Tuning an antibody Fv against the UPF0122 protein DD626_04665

The starting design is an antibody Fv that sits across several helices and connecting loops of its target, the UPF0122 protein DD626_04665 from Bacillota. Nothing here was measured: every structure and every outcome is a prediction.

Target sequence: MDRFEISTLRSYYGALLTQRQNDLLVMHYDEDLSFGEIANIVGISRQAVLDGINKGEKHLCEYEQKLRLVEKDKKMHAVIDSLEKVDNQTAKNCAQQLRLLMEE

Starting design: VH: EVQLLESGGGLVQPGGSLRLSCAASGFTISDYDMSWVRQAPGKGLELVSDIIPGDDGVATYYSDSVKDRFTISRDDSKNTLYLQMNSLRAEDTAVYYCTVIDDSDRIYWGQGTLVTVSS VL: DIQLTQSPSSLSASVGDRVTITCRASQSPILSYNMEVHWYQQKPGKAPKLLIYRTSRLDSGVPSRFSGSGSGTDFTLTISSLQPEDFATYYCQHFRARPYTFGGGTKVEIK

Modelled complex:
């Protein structure tokens, strides 16, 4: 299984996390805060921050293992890229329409 | 300024007991993760035990090599961390360091106290 | 438990050399996501001294010839131009999950 960045996994599966888990992941991975700094901001122990981040990461990994949405999108974009290379305007138009559908 | 001062080391016979102390200043020990780390002569660093603040009291960890023989504790009124070492063995001979993790996840070290277990 | 393996266990180098030390964490699903390590310098008879925290951040007063990098489970400490005071033993440590274990150390010797 390919390893994906936490920010990528959150873009697909973040709605399935608790608000607390999502907030902790954002602070650590996107804002580059230490576990101690996050603990002070949130008002919980450093260990509780670590536990919440670990649970959030574990959930994201499990969701991709079961649903494979990130992997399927990657494969679909590769097929669309190949379709765009065909010297045919209908093929190029279909590829562009597929890209728009996937961005919804 | 964060300072950690270990004491209580010395020479002891196998099967004996010692209590190490770590007097802390510059922070409140009940708010932070604290550990004992040891280093046998010519060897690397080994985590011995830690004590971590929690809502239901403190959470403690012990390495397998010391479990059931050593007890970590603290006295919040004296701002002091302790390590009670019982049933000491020759392999417990080491310099024992007290450590604390700060808000930036940096780790501060005391100077260490030597424990020698010898017949 | 997360195990840290340092490589090499010892090395000999001359003043002015570029030195690189590696630290690898044992694999687990959790470790595949942005683990961080600290690096320490220890001289005989002294407590370890923090050099680098959170993989790449220099601690206060540490010379800029020290740098750290890495991600996932693979990390490096680099000394760009070795000085006489840099001959010491170097340790990595993680703090991602209890217990917060150490690498086995890398002894940097003259010559």
């Amino acid at each position: 299984m390919d390893r994906f960045e936490i920010s990528t996994l959150r873009s697909y599966y973040g709605a399935l996390l608790t608000q607390r888990q999502n907030d902790l992941l954002v602070m650590h991975y996107d804002e580059d805060l230490s576990f101690g700094e996050i603990a002070n901001i949130v008002g919980i122990s450093r260990q509780a921050v670590l536990d919440g981040i670990n649970k959030g990461e574990k959930h994201l990994c499990e969701y991709e293992q079961k649903l494979r949405l990130v992997e399927k999108d990657k494969k679909m974009h590769a097929v669309i890229d190949s379709l765009e290379k065909v010297d045919n305007q209908t093929a190029k138009n279909c590829a562009q329409q597929l890209r728009l559908l996937m961005e919804e | 300024e964060v300072q950690l001062l270990e004491s209580g080391g010395g020479l002891v016979q196998p099967g004996g007991s010692l209590r190490l102390s770590c007097a802390a200043s510059g922070f409140t020990i009940s708010d932070y993760d604290m550990s004992w780390v040891r280093q046998a002569p010519g060897k690397g660093l080994e985590l011995v035990s830690d004590i971590i603040p929690g809502d239901d009291g403190v959470a403690t960890y012990y390495s397998d090599s010391v479990k059931d023989r050593f007890t970590i504790s603290r006295d919040d009124s004296k701002n002091t961390l302790y390590l009670q070492m019982n049933s000491l063995r020759a392999e417990d001979t080491a310099v024992y360091y007290c450590t604390v993790i700060d808000d930036s996840d940096r780790i501060y070290w005391g100077q260490g106290t030597l424990v020698t277990v010898s017949s | 438990d997360i195990q840290l393996t340092q490589s090499p266990s010892s090395l000999s180098a001359s003043v002015g050399d570029r030195v690189t030390i590696t630290c690898r964490a044992s694999q687990s699903p959790i470790l595949s996501y942005n683990m961080e390590v600290h690096w320490y310098q220890q001289k005989p008879g002294k407590a370890p001294k923090l050099l680098i925290y959170r993989t790449s951040r220099l601690d206060s007063g540490v010379p800029s010839r020290f740098s750290g990098s890495g991600s996932g489970t693979d990390f490096t400490l680099t000394i760009s131009s070795l000085q006489p005071e840099d001959f010491a033993t170097y340790y990595c440590q993680h703090f991602r999950a209890r217990p917060y274990t150490f690498g086995g150390g890398t002894k940097v010797e003259i010559k």

Numbering runs sequentially along each chain rather than following an antibody scheme. Binder residues are marked VH or VL, and unmarked residues belong to the target.

VH covers the target from Ser34 to Gln47, with VH Asp33 and VH Asp105 both forming salt bridges to Arg46. Next door, VL Arg54 and VL Arg57 pair with the target's loop residue Asp32. CDR-L1 lies against Ile6, Tyr29 and Cys61, while CDR-L3 reaches Asn54 and Glu57. Each trial is compared with the reference, meaning the best design so far.

1. Would the VL p.Tyr33Lys variant bind the target better or worse than the reference? Result: Far worse, by prediction, so the starting design stays. In CDR-L1, VL Tyr33 rests against target Ile6 and Cys61 and hydrogen-bonds through its backbone to Tyr29. The variant cannot be placed reliably, leaving its contacts unknown. A charged amine plausibly suits this largely hydrophobic patch poorly.

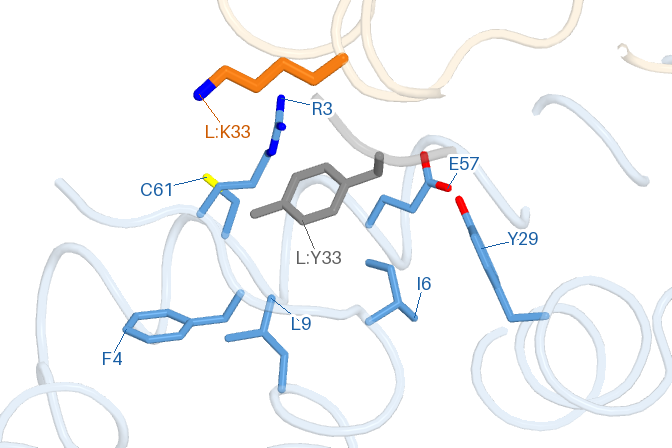
VL p.Tyr33Lys laid onto the reference pose near target Ile6, Tyr29 and Cys61, with the old side chain gray, the new one orange and target residues blue. Only one of the repeated predictions is pictured each time, with dashes for its possible hydrogen bonds; only those that persist from model to model count as bonds in the text.

2. What is the verdict on VL p.Phe95Leu with VL p.Arg96Trp? Result: Predicted to be strongly detrimental, and neither is kept. In CDR-L3, VL Phe95 leans on target Phe35, while VL Arg96 hydrogen-bonds to Asn54 and forms a salt bridge with Glu57. No dependable binding mode emerges afterward. Tryptophan cannot replace that charge pair and leucine offers less surface than phenylalanine, so either mutation could be responsible.

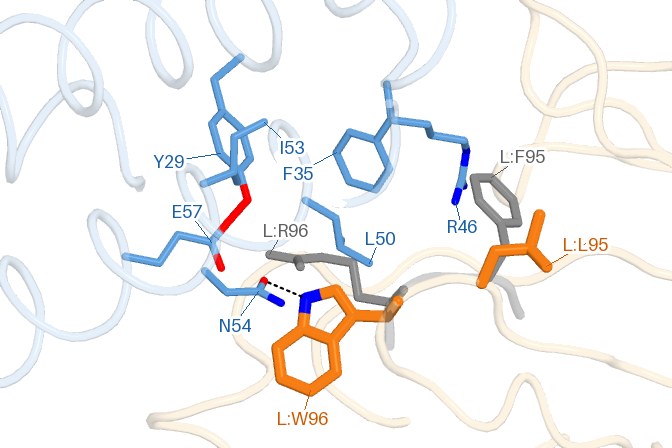
VL p.Phe95Leu and VL p.Arg96Trp with target Phe35, Leu50, Asn54 and Glu57.

3. If we introduce VH p.Ile52Gln and VL p.Arg54Asn, should the binder improve? Result: No, expect a steep decline, and both are dropped. VH Ile52 in CDR-H2 sits against target Gln47. VL Arg54 in CDR-L2 contacts Ser34 and holds Asp32 by both its charge and its backbone. The variant's pose is uncertain. A short, neutral asparagine cannot keep the salt bridge, which is a likely cost, though the two mutations are not separated.

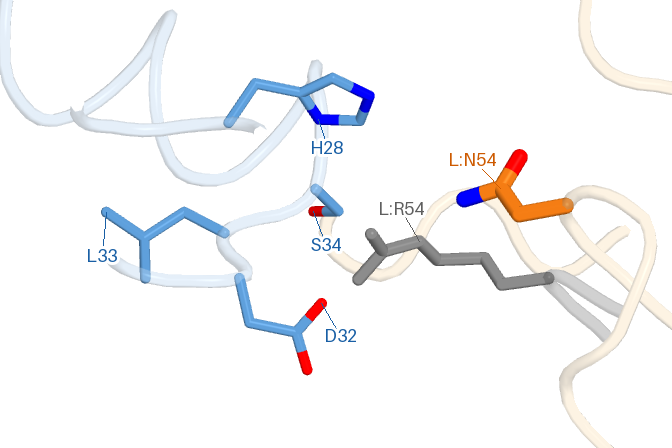
VL p.Arg54Asn with target His28, Asp32, Leu33 and Ser34.

4. Relative to the reference, would VL p.Arg96Lys be expected to raise or lower binding? Result: Raise it, most likely, and this becomes the reference. Lysine retains arginine's salt bridge to target Glu57 and hydrogen bond to Asn54. It also nestles against Asn54 and bonds to it through its own backbone, although VL Phe95 loses contact with Phe35. The slimmer cation may let the loop settle closer to this helix.

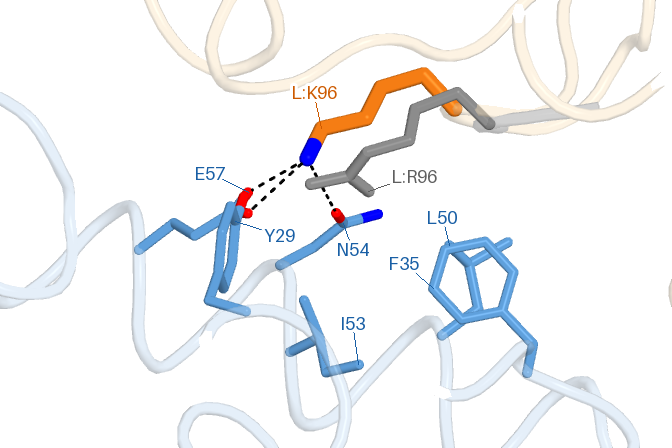
VL p.Arg96Lys with target Phe35, Asn54 and Glu57.

5. What happens to binding when the binder carries VH p.Ile52Val? Result: Predicted binding improves, and the mutation is carried forward. Isoleucine lies against target Gln47, whereas valine, one carbon smaller, only grazes it. Elsewhere, VL Tyr100 gains a hydrogen bond to Arg46. Trimming a hydrophobic group beside a polar residue may help the wider interface seat itself.

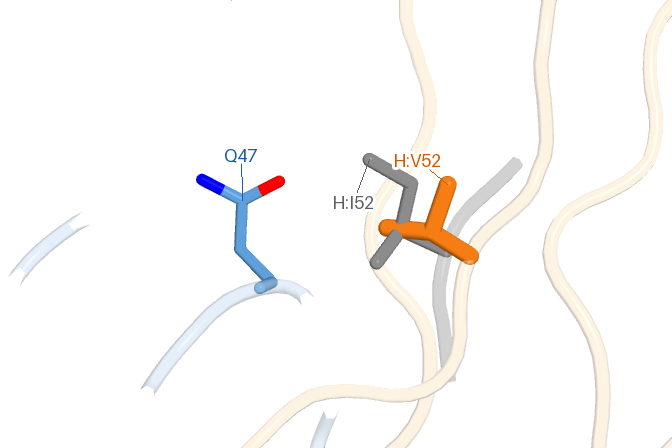
VH p.Ile52Val with target Gln47.

6. Would a variant with VL p.Tyr33Pro and VL p.Asn34Val bind better or worse than the reference? Result: Better, by prediction, and both join the reference. By now VL Tyr33 contacts target Arg3, Phe4, Ile6 and Cys61 and bonds to the Phe4 backbone; proline merely brushes Met1. VL Val34, however, keeps asparagine's contact with Tyr29 and adds Met1 and Ile6, natural partners for a nonpolar side chain. Nearby, the VL Pro29 backbone hydrogen-bonds to Lys58, VL Leu31 meets Asn54, and VL Ser32 bonds to Glu57. CDR-L1 appears to reseat as a whole, and the credit belongs to the pair.

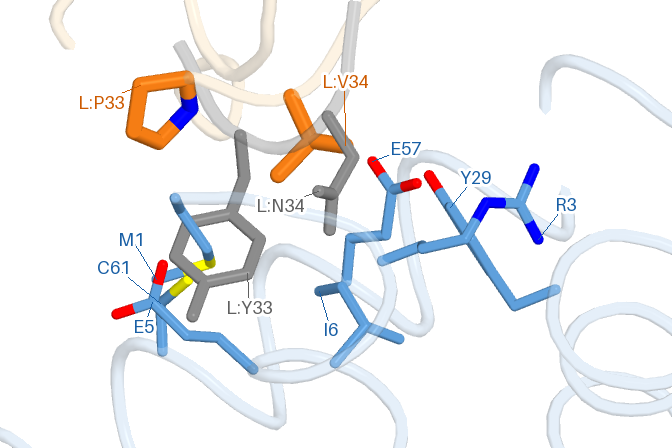
VL p.Tyr33Pro and VL p.Asn34Val with target Met1, Ile6, Tyr29 and Glu57.

7. What is the verdict on VH p.Gly54Leu? Result: Predicted to be neutral, so the reference stands. This CDR-H2 glycine has no lasting contact with the target. Leucine reaches Gln47, and neighboring VH Asp55 comes to rest on Ile44. The added contact brings no clear benefit, perhaps because polar glutamine is a modest partner for leucine.

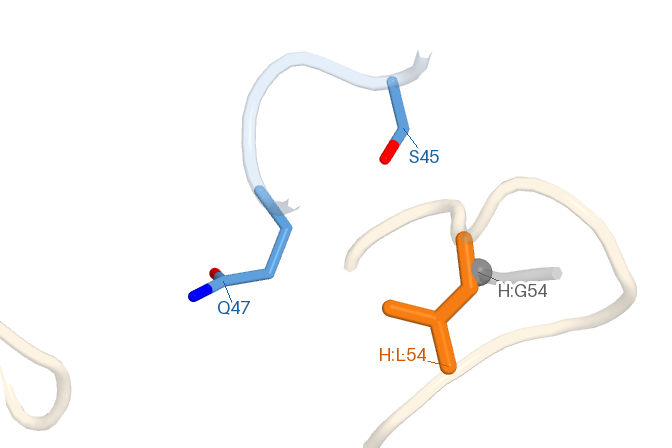
VH p.Gly54Leu with target Ser45 and Gln47.

8. If we introduce VH p.Asp105Met, should the binder improve? Result: No, expect a large decline, and aspartate stays. In CDR-H3, VH Asp105 fits against target Ser34 and Phe35, hydrogen-bonds to the backbone of Phe35 and Gly36, and pairs with Arg46. Methionine yields no trustworthy pose. Exposed backbone amides at the start of a helix, with an arginine nearby, make an excellent carboxylate site that methionine presumably cannot satisfy.

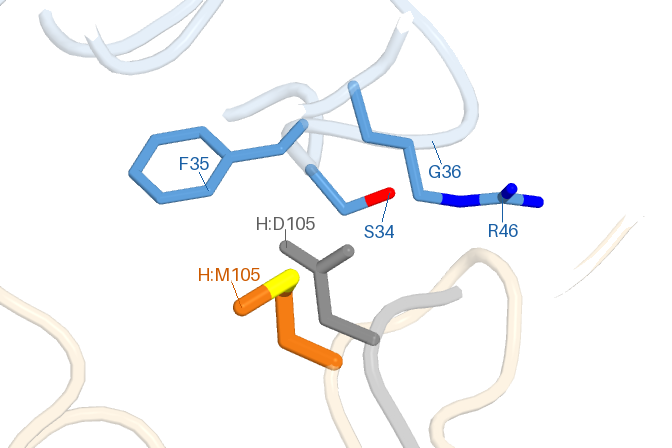
VH p.Asp105Met with target Ser34, Phe35, Gly36 and Arg46.

9. Would VH p.Pro53Val be expected to raise or lower binding? Result: Neither; it would likely leave binding unchanged, and it is not kept. Both residues only skim target Ser45 and Gln47 from CDR-H2. The VL Leu31 contact with Asn54 and the VL Tyr100 bond to Arg46 disappear, suggesting that neither is essential.

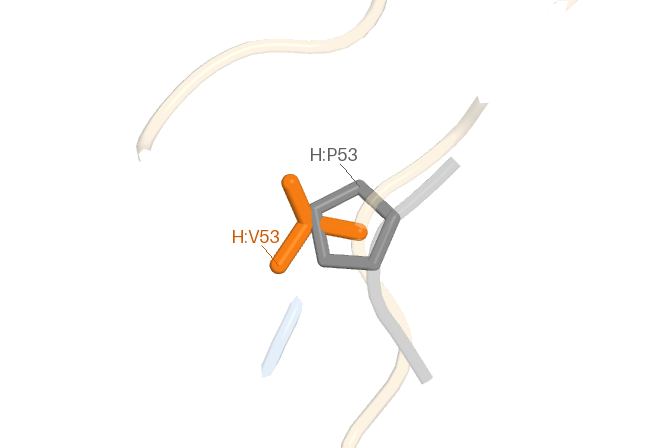
A close-up of VH p.Pro53Val.

10. What happens to binding when the binder carries VH p.Ser104Ala? Result: Predicted binding stays level, and the reference is unchanged. This CDR-H3 serine makes glancing contact with target Ser34 and Glu37, and alanine with Ser34 alone. The hydroxyl seems to contribute little, despite sitting between two well-connected aspartates.

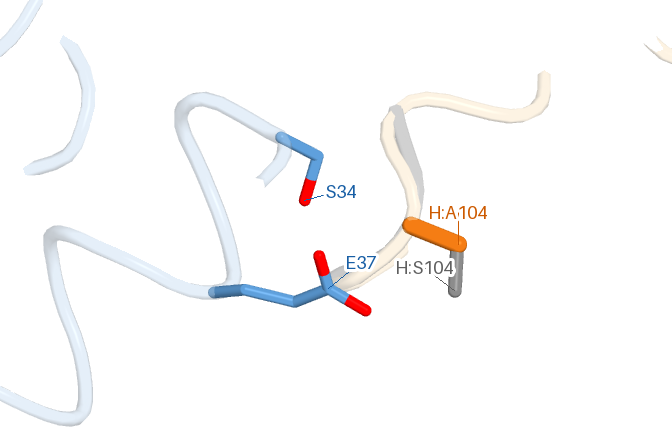
VH p.Ser104Ala with target Ser34 and Glu37.

11. Would the VL p.Pro33Leu variant bind better or worse than the reference? Result: Neither; it is predicted to be about the same, so proline remains. Where proline hardly reaches target Met1, leucine makes a backbone-to-backbone hydrogen bond with it and lies against Asn54. VL Val34 adds contact with Asp2, while VH Asp33 and VH Val52 engage Gln47. However, VL Pro29, VL Leu31 and VL Ser32 lose their links to Lys58, Asn54 and Glu57, so gains and losses may cancel.

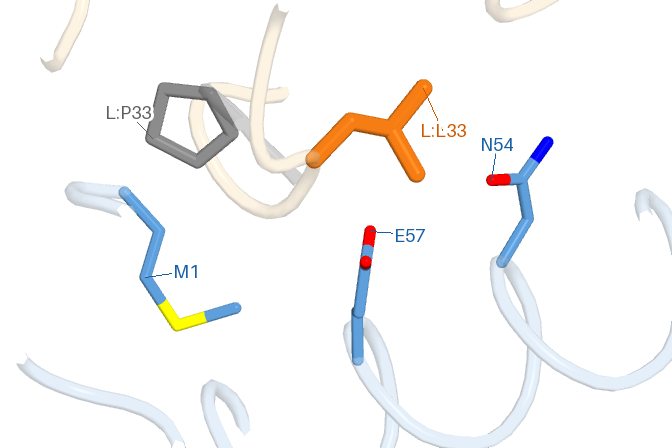
VL p.Pro33Leu with target Met1, Asn54 and Glu57.

12. What is the verdict on combining VH p.Pro53Val and VH p.Gly54Leu? Result: Neutral in the prediction, and the pair is set aside. Valine stays at the fringe of target Ser45 and Gln47, as proline does, and leucine again supplies a Gln47 contact that glycine lacks. VH Asp33 and VH Val52 also engage Gln47, while VL Tyr100 loses its bond to Arg46. Surrounding Gln47 more closely seems to offer little.

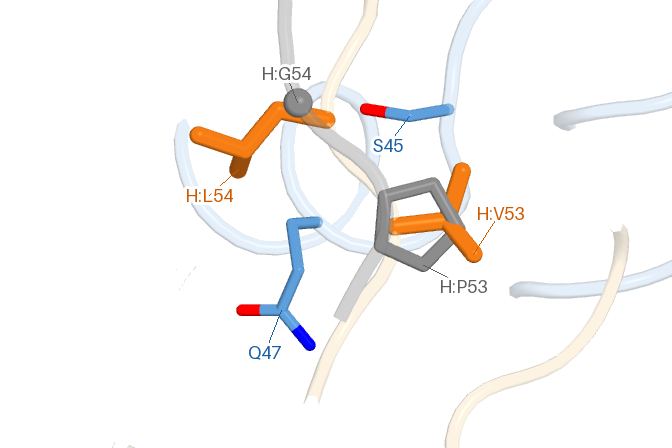
VH p.Pro53Val and VH p.Gly54Leu with target Ser45 and Gln47.

13. If we introduce VL p.Glu36Ser and VL p.Arg98Leu, should the binder improve? Result: No, expect a sharp decline, and both are discarded. VL Glu36 in CDR-L1 lightly touches target His28, and serine finds no stable partner. VL position 98 in CDR-L3 only grazes Gln47 with either side chain. VL Tyr100 does lose contact with Leu50, but these small changes do not explain so large a drop.

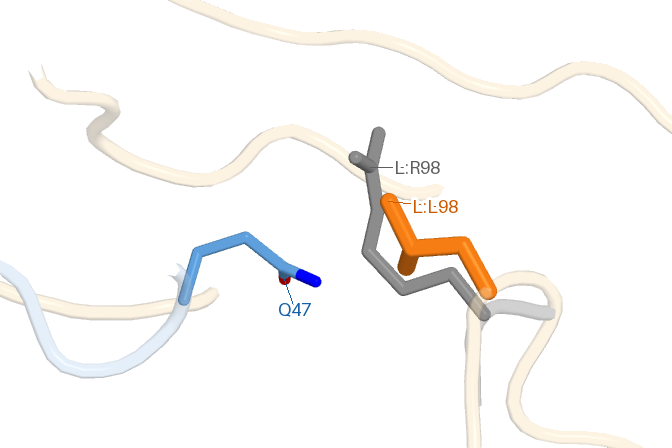
VL p.Arg98Leu with target Gln47.

14. Would VH p.Asp103Gln with VL p.Val34Thr be expected to raise or lower binding? Result: Lower it, most likely, so the reference holds. In CDR-H3, glutamine keeps the backbone bonds to target Ser34 and Glu37 but trades a hydrogen bond to Asn40 for simple contact. Threonine still rests on Met1 and Ile6 and now hydrogen-bonds to Tyr29 and Glu57, while VL Pro29 and VL Leu31 let go of Lys58 and Asn54. A hydroxyl in place of a methyl may unsettle CDR-L1, though this trial cannot assign the blame.

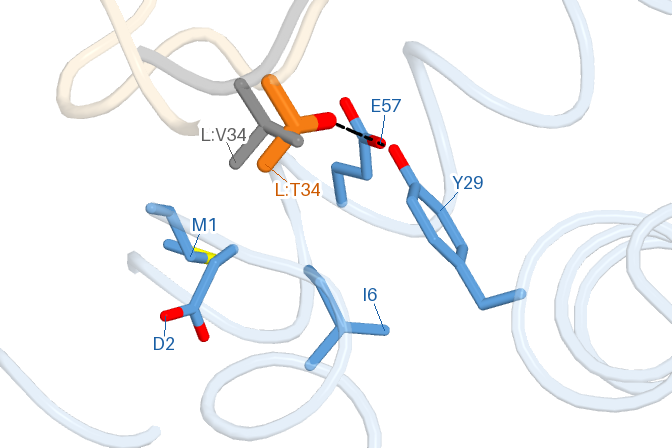
VL p.Val34Thr with target Met1, Ile6, Tyr29 and Glu57.

15. What happens to binding when the binder carries VH p.Asp103Thr? Result: Binding is expected to stay level, and aspartate is retained. Threonine preserves the backbone bonds to target Ser34 and Glu37, gives up the bond to Asn40 and leans on Glu37. This position seems to work mainly through its backbone. Losing the Asn40 bond alone is therefore unlikely to explain the previous trial.

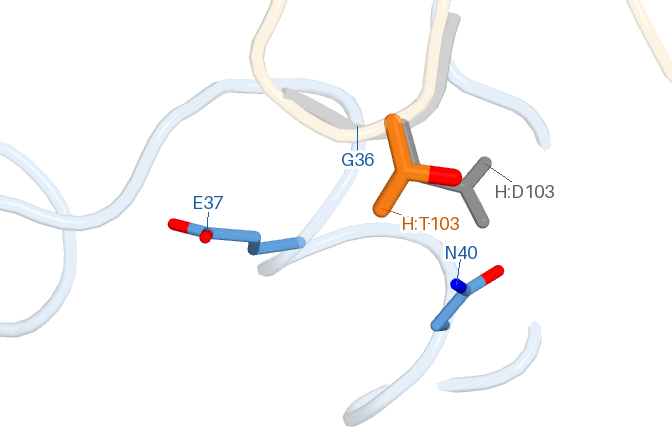
VH p.Asp103Thr with target Gly36, Glu37 and Asn40.

16. Would the VL p.Ala97Gly variant bind better or worse than the reference? Result: Worse, by prediction, so alanine stays. This CDR-L3 alanine just brushes target Leu50 and Asn54, and glycine only Leu50. Next door, VL Lys96 loses its side-chain hydrogen bond and close fit with Asn54. New contacts from VL Glu36 to His28 and VL Phe95 to Phe35 evidently do not compensate. Glycine's flexibility may loosen the loop that positions the lysine.

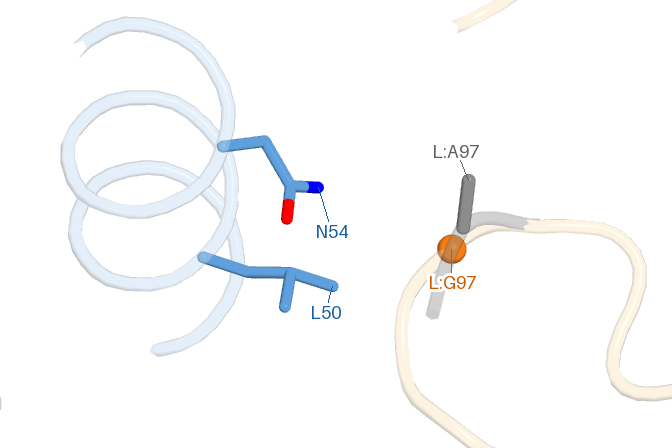
VL p.Ala97Gly with target Leu50 and Asn54.

The best design overall comes from trial 6 and carries VH p.Ile52Val, VL p.Tyr33Pro, VL p.Asn34Val and VL p.Arg96Lys. It is predicted to be far better than the start, and its interface is modelled with confidence.

Final design: VH: EVQLLESGGGLVQPGGSLRLSCAASGFTISDYDMSWVRQAPGKGLELVSDIVPGDDGVATYYSDSVKDRFTISRDDSKNTLYLQMNSLRAEDTAVYYCTVIDDSDRIYWGQGTLVTVSS VL: DIQLTQSPSSLSASVGDRVTITCRASQSPILSPVMEVHWYQQKPGKAPKLLIYRTSRLDSGVPSRFSGSGSGTDFTLTISSLQPEDFATYYCQHFKARPYTFGGGTKVEIK

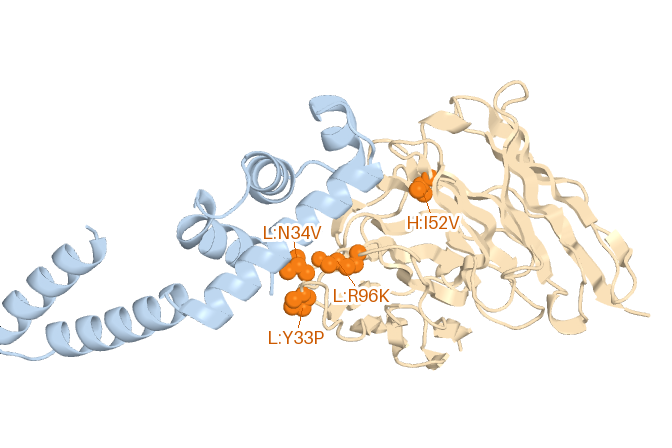
The whole final complex, with the target pale blue, the binder pale orange and side chains that differ from the start as orange spheres.

Against this target, the predictions favor matched charges. They want a carboxylate at VH position 105, where it meets both Arg46 and the backbone of Phe35 and Gly36, with VH Asp33, VH Ile101 and VL Tyr100 also surrounding Arg46. Lysine is preferred to arginine at VL position 96, facing Asn54 and Glu57, with alanine rather than glycine beside it. VL Arg54 and VL Arg57 answer target Asp32, although neither is tested alone.

At the patch formed by Met1, Ile6 and Tyr29, the predictions favor nonpolar VL Val34 together with proline or leucine at VL position 33. Near Gln47, they prefer valine to isoleucine at VH position 52. VH positions 53, 54, 103 and 104 each tolerate a substitution without gain.

The predictions argue against a hydrophobic replacement for VH Asp105 and against lysine at VL position 33 in the starting loop. Paired mutations that remove the charge from VL position 54, VL position 96, or VL positions 36 and 98 also fare very poorly. Extra contacts alone are no promise of progress: the favored mutations preserve the salt bridges and use compact side chains that appear to let the loops settle.